# Substitutions in a minibinder against cysteine hydrolase

Target, cysteine hydrolase: MKKALIVIDVQNYFINEHTAHIPSRIAEYIGRNGSEYGAVLFTKFVNNEKSNFFLAHGWDKCTEPPETDIHPTLARLANNGNSHVFEKDTFSAFKNQRLVDVLRKKGINEIHLCGTDTEACVLSSAYDGFDLGFTVKVLTDLCGTMNGAEFQESAKKIIEWTFERPAANNARKTMP

Starting minibinder: SLTARERYEAALEEFKEVYREVMEATESPLKKEGVRSVYEFGLGLLAELVEEGDYKGAAKLAERLIYWLRMQ

Folding the sequences together gives this model.
């Protein structure tokens, strides 16, 4: 079985008091489990004037260093010769076609997601990865959100309902 | 000019000093815990690089950790 780990947007801008524990947890996880993955990929949100964040919302944050830099706790792992860093100005990592192409070239059929923000880039990427035909697992203990515990709890509930329910637990009919 | 080791040693001392300043200025227990976590893990990563003889990499990492601390 071929699986990849995708570390989403763990950058200086996204690390505050609510997410400060996330970079080290991911680093430790990669140290213990990284060899089980066919690829460990990083995404980097880099906002710009053409993004929908700028155009639709006037949100102009995270456009340049040091905000856009991958958090120093993970920088060495992200700059490893066997690692790839994919820039995006979207919620979903899967809008970066080069990321999709790398996964398909490597024969990856299962993706594990971690990083920030749980309810935003992580959740959006989980839905897109699913729609592209990947088996999706969200490592919620390795996910965090700048927006705090209530957002984290809400995102976890949606993720667990959507991606972790077994077929036997799906007795109540819901939307497809 | 400074050697890689001298650059690292200066950066390490600044890293420790900035950490103390951030901890003294921070009132929130949650924020203190987060900053402490980054600091302690960062010291471990620096020690690993020094053990490998990579003083240039250690200096760069220490300087980047200082930047993050100063954003807090």
């Amino acid at each position: 079985m071929k699986k990849a780990l995708i570390v989403i947007d763990v950058q200086n801008y996204f690390i505050n008091e609510h997410t400060a524990h996330i970079p080290s947890r991911i680093a430790e996880y990669i140290g213990r489990n990284g060899s089980e993955y066919g690829a460990v990929l990083f995404t980097k949100f880099v906002n710009n004037e053409k993004s929908n964040f700028f155009l639709a919302h006037g949100w102009d944050k995270c456009t340049e260093p040091p905000e856009t830099d991958i958090h120093p706790t993970l920088a060495r792992l992200a700059n490893n010769g066997n690692s790839h860093v994919f820039e995006k100005d979207t919620f979903s990592a899967f809008k970066n076609q080069r990321l999709v192409d790398v996964l398909r070239k490597k024969g990856i059929n299962e993706i594990h997601l971690c990083g920030t923000d749980t309810e935003a880039c992580v959740l959006s990427s989980a839905y897109d990865g699913f729609d592209l035909g990947f088996t999706v697992k969200v490592l919620t203990d390795l996910c965090g959100t700048m927006n705090g515990a209530e957002f984290q709890e809400s995102a976890k509930k949606i993720i667990e309902w959507t991606f972790e329910r077994p077929a036997a637990n799906n007795a109540r009919k819901t939307m497809p | 000019s400074l050697t890689a080791r001298e650059r690292y040693e200066a950066a390490l001392e600044e890293f420790k000093e900035v950490y103390r300043e951030v901890m003294e200025a921070t009132e929130s227990p949650l924020k203190k815990e987060g900053v402490r976590s980054v600091y302690e893990f960062g010291l471990g990563l620096l020690a690993e690089l020094v053990e490998e003889g990579d003083y240039k990499g250690a200096a760069k990492l220490a300087e980047r950790l200082i930047y993050w601390l100063r954003m807090q």

All structures and outcomes described here were predicted by computation, and none was tested experimentally.

## Step 1: L49A

Binder L49, on helix 2, rested against target R76 and was shortened to alanine. In the L49A variant, the binder's predicted hold on the target was far stronger. A49 only grazed R76, so the gain may have come from relieving crowding around the long, charged arginine. This variant became the current lead.

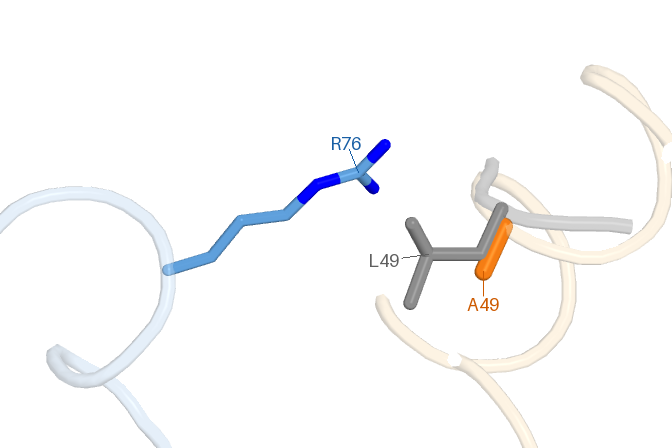
L49A beside target R76, with the old side chain in gray, the new one in orange and the target residue in blue. Dashes in these pictures mark polar contacts in a single prediction; the text follows the consensus of the predictions, so the two can differ.

## Step 2: E33V

Binder E33, on helix 2, lay against target H21 and was replaced by valine. The variant showed a large loss of predicted affinity. It could not be placed reliably on the target, leaving its contacts unknown. Valine is nonpolar and branches close to the backbone, which may have suited neither the histidine nor the helix. E33 was retained.

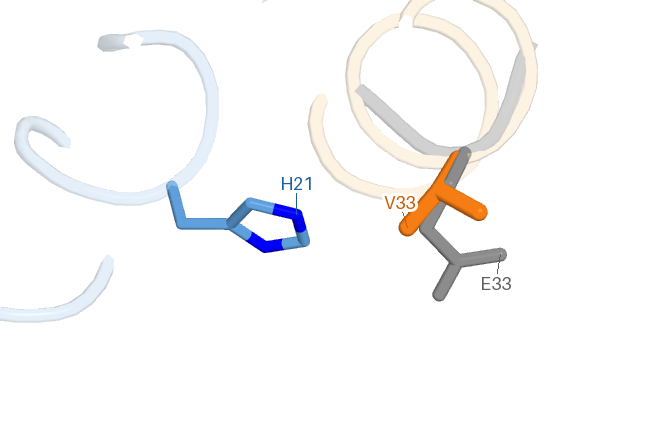
E33V near target H21, overlaid on the earlier design's pose.

## Step 3: L65Y

On binder helix 3, L65 touched target P72 and was exchanged for tyrosine. The L65Y variant was predicted to bind much less strongly than the current lead. No dependable binding arrangement emerged. The larger ring may have been hard to accommodate among the side chains then surrounding it, and the lead was unchanged.

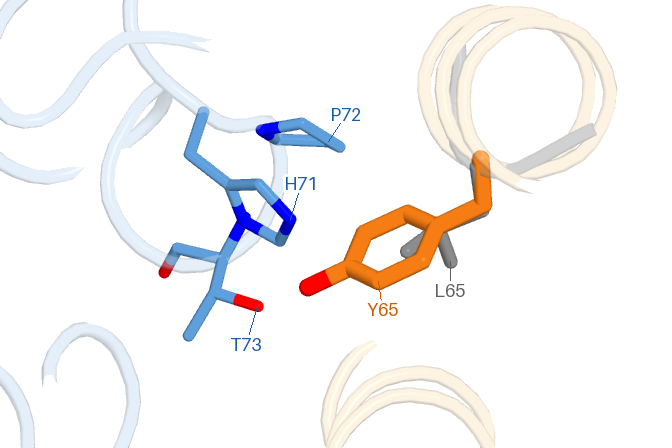
L65Y superimposed on the earlier design's pose, with target H71, P72 and T73.

## Step 4: V38L

Binder V38, on helix 2, contacted target H71 and was enlarged to leucine. With V38L in place, the binder was expected to hold the target far more loosely. Its position on the target became uncertain. Both side chains are hydrophobic, so size or shape was the likelier problem. V38 stayed.

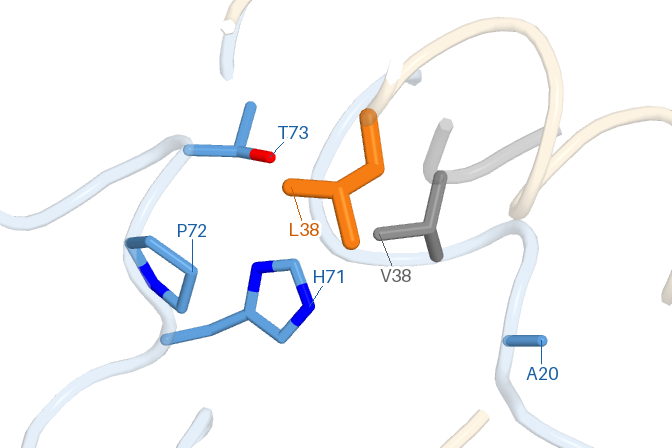
V38L with target A20, H71, P72 and T73.

## Step 5: E33N/L61I

This step changed binder E33, next to target H21, to asparagine, and binder L61, on helix 3 against target P72, to isoleucine. Against the target, E33N/L61I was predicted to perform far worse than the current lead. There was no trustworthy model of the complex. Shortening and neutralizing one side chain or moving the branch point of the other could have been responsible, and neither substitution was kept.

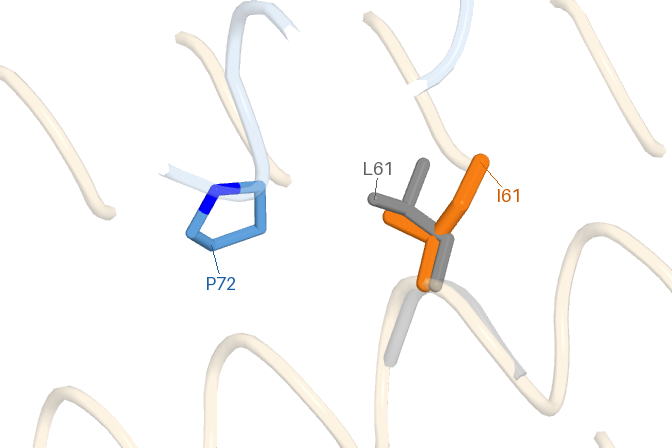
L61I near target P72, with the variant overlaid on the earlier design's pose.

## Step 6: R64F

Binder R64, on helix 3, leaned on target P72 and was replaced by phenylalanine. In the R64F variant, the modelled hold on the target was much weaker, and the interface could not be defined with confidence. A rigid, nonpolar ring was perhaps a poor substitute for a flexible side chain whose tip favors water. The variant was dropped.

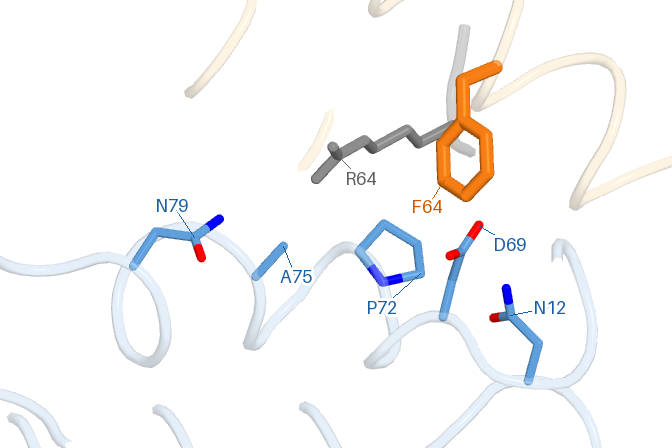
R64F among target N12, D69, P72, A75 and N79.

## Step 7: E33R

Binder E33, the neighbor of target H21, had its charge reversed by substitution with arginine. The variant brought a loss of predicted affinity. R33 found no consistent partner on the target, and binder S37 lost its hydrogen bond to H21. Glutamate may have helped seat this stretch of helix against the histidine. Charge alone seemed an incomplete explanation, since neutral valine had fared worse than arginine. The current lead kept E33.

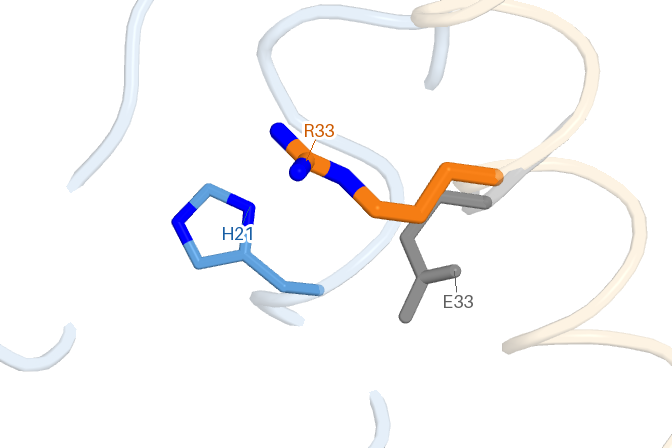
E33R beside target H21.

## Step 8: G34A

Binder G34, on helix 2, made only glancing contact with target A20 and H21 and was changed to alanine. According to the prediction, G34A bound much less strongly. A34 met target E17, but binder S37 lost its hydrogen bond to target H21 and binder V38 came away from target H71. Alanine usually stabilizes a helix relative to glycine, yet here even a methyl group seemed to prevent close approach. Glycine was retained.

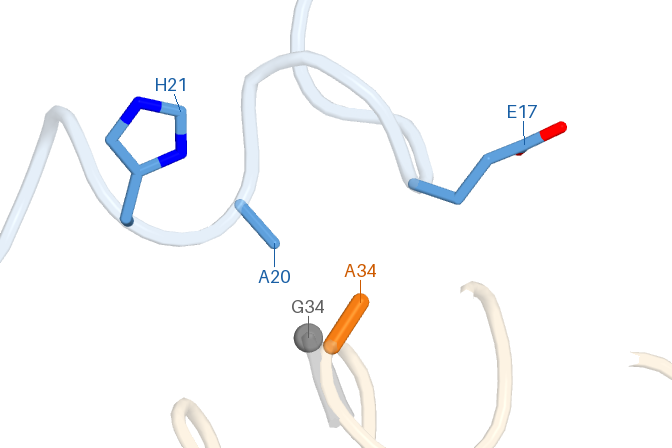
G34A with target E17, A20 and H21.

## Step 9: L45Q

Binder L45, on helix 2, sat against target T73 and was replaced by glutamine. With L45Q in place, the binder was expected to bind about as before. Q45 preserved the contact and added a hydrogen bond to the T73 backbone. That bond may have only repaid the cost of taking the polar groups out of water. The current lead kept L45.

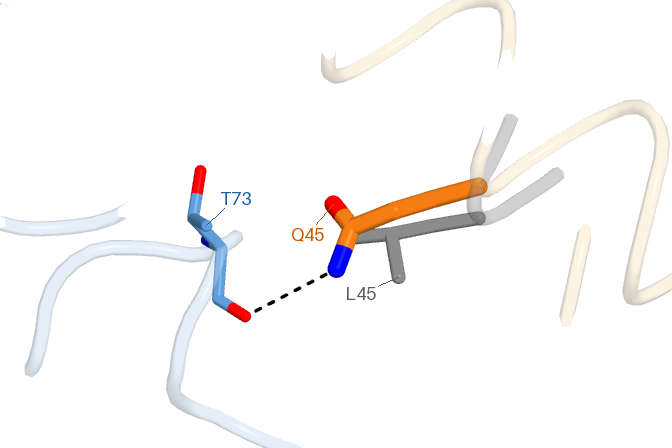
L45Q beside target T73.

## Step 10: M71N

Binder M71, near the end of helix 3, touched target N12 and E67 and was changed to asparagine. The variant's computed performance against the target fell far below that of the current lead. No reliable placement was found. Asparagine plausibly lacked the reach and flexible packing surface of methionine, even though the neighboring target residues were polar. M71 stayed.

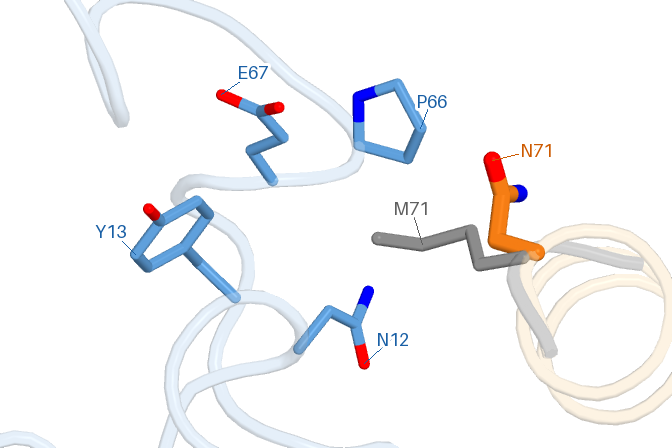
M71N laid over the earlier design's pose, with target N12, Y13, P66 and E67.

## Step 11: R64V

Binder R64, in contact with target P72, was replaced by valine. In the R64V variant, the predicted grip on the target was far weaker, and the binding geometry was uncertain. Both a large and a small hydrophobic residue had now fared badly here, suggesting that lost polarity mattered more than bulk. The substitution was discarded.

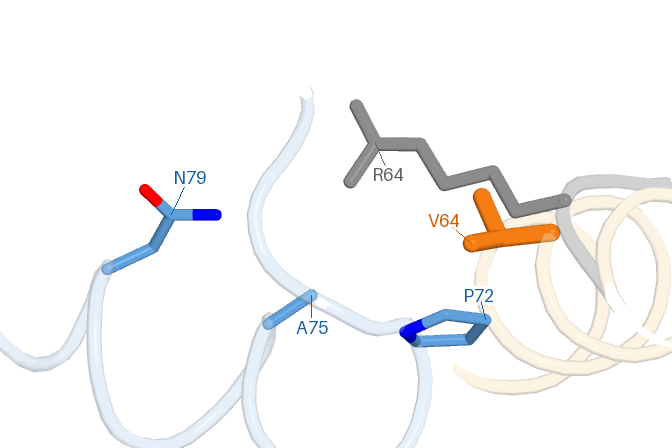
R64V with target P72, A75 and N79.

## Step 12: S37E/R64S

Binder S37, on helix 2 and hydrogen-bonded to target H21, became glutamate, while binder R64, against target P72, became serine. The pair gave a gain in predicted affinity. E37 lay against H21, hydrogen-bonded to target S24 and formed a salt bridge with target R25. S64 still touched P72, although binder M71 lost contact with target E67.

The longer acidic side chain may have helped by reaching additional partners, while serine kept position 64 polar with less bulk. Neither substitution was tried alone, so the gain belonged to the pair. Both joined L49A in the current lead.

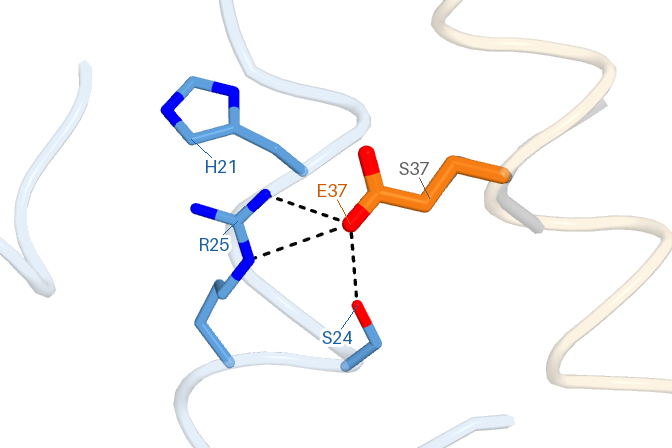
S37E with target H21, S24 and R25.

## Step 13: L61V

Binder L61, which rested on target P72, was shortened to valine. The L61V variant was predicted to bind less strongly. V61 contacted target R76 instead of P72. Leucine's shape appeared to suit the proline better than a side chain branched near the backbone, a reading consistent with the paired L61I result. L61 was retained.

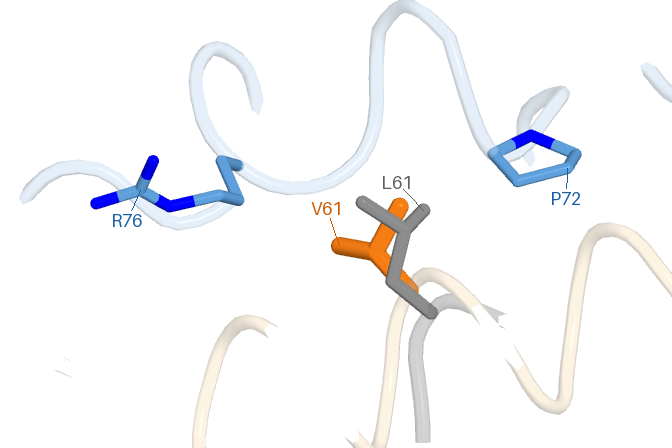
L61V with target P72 and R76.

## Step 14: L30M

Binder L30, early in helix 2, touched E17 in a target loop and was exchanged for methionine. Carrying L30M, the binder was expected to bind about as tightly as before. M30 kept the E17 contact and also reached target H18. The extra contact may have been too peripheral to matter, and the current lead kept L30.

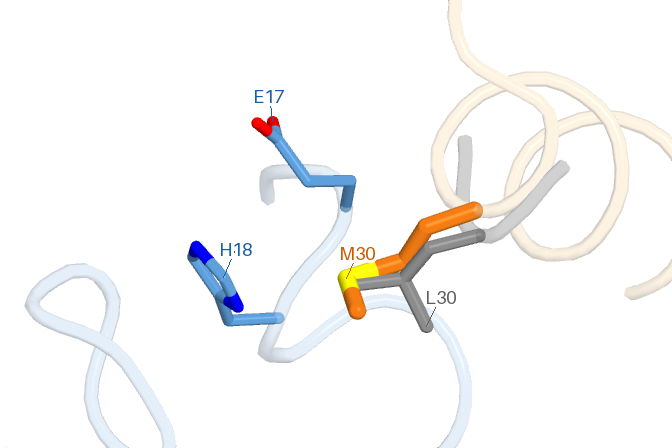
L30M beside target E17 and H18.

## Step 15: F41W/S64D

Binder F41, on helix 2, lay across target S24, A27, E28 and T73 and became tryptophan, while binder S64, against target P72, became aspartate. F41W/S64D was predicted to perform far worse against the target than the current lead. Both new residues kept the same partners, so the contacts did not explain the loss. Strain from the larger ring or an unfavorable negative charge was possible, but the two could not be separated. Neither was carried forward.

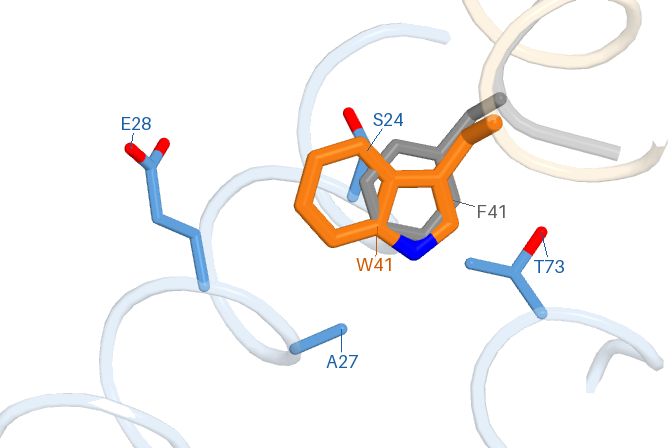
F41W with target S24, A27, E28 and T73.

## Step 16: L65Y

Binder L65, still against target P72, was again changed to tyrosine, now in a lead containing S37E/R64S. In this variant, the binder's predicted hold on the target was stronger. Y65 contacted target P72 and T73 and hydrogen-bonded to both the backbone and the side chain of T73. Binder M71 regained target E67, while binder V38 lost contact with target H71.

Tyrosine probably helped by preserving the proline contact while adding a polar anchor. The same substitution had been strongly disfavored in step 3, and the two backgrounds differed only by S37E/R64S. The smaller neighbor at 64 may have made room, or E37 may have steadied the interface. L65Y was kept.

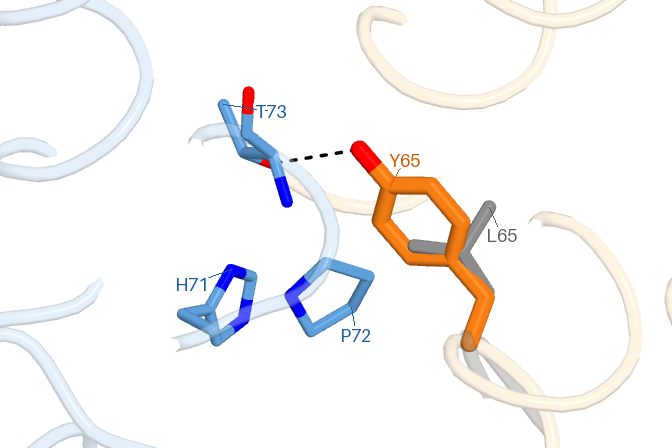
L65Y with target H71, P72 and T73.

## The L49A/S37E/R64S/L65Y design

The best design overall combined these four substitutions. It was predicted to bind far better than the starting minibinder, and its interface was modelled with confidence.

Final sequence: SLTARERYEAALEEFKEVYREVMEATESPLKKEGVREVYEFGLGLLAEAVEEGDYKGAAKLAESYIYWLRMQ

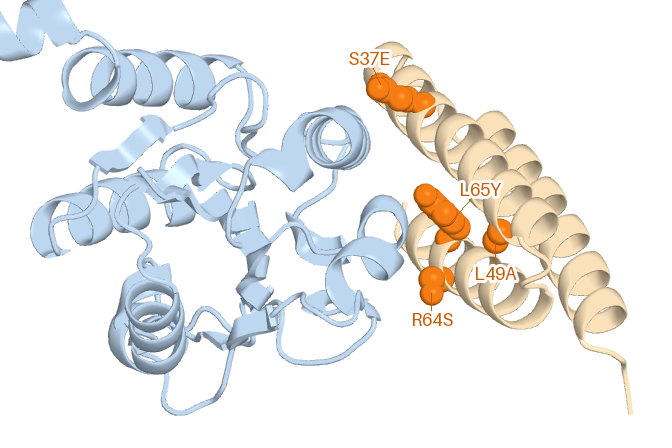
The whole final complex, with the target in pale blue, the binder in pale orange and the side chains changed from the start as orange spheres.

## What this target wants from a binder

The predictions favored a close fit around target P72 and T73. Binder L61, S64 and Y65 gathered at the proline, while F41, L45 and Y65 met the threonine. Leucine was preferred at 61, and position 45 accepted leucine or glutamine. Tyrosine at 65 helped only alongside S37E/R64S, so a rejected substitution could merit another try once its surroundings had changed.

Along the target helix running through A20, H21, S24 and E28, the favored binder had glutamates at 33 and 37, glycine at 34, valine at 38 and phenylalanine at 41. In the final model V38 touched A20 and E37 retained only its H21 contact, so the salt bridge to target R25 was not a dependable feature. Near target R76, a small residue was preferred at binder 49, with acidic E52 and D54 supplying salt bridges.

Elsewhere, binder L30 and K31 flanked target E17, with methionine tolerated at 30, and the long side chain of binder M71 reached target N12 and E67. Binder Y67 touched target P66, and binder W68 contacted target N12, I15 and H71 while hydrogen-bonding to the I15 backbone, though neither aromatic residue was varied.

The predictions argued against added bulk at binder 34 or 38, replacing E33, valine at 61, phenylalanine or valine at 64, asparagine at 71, and the F41W/S64D pair. An extra contact or hydrogen bond did not by itself ensure better predicted binding.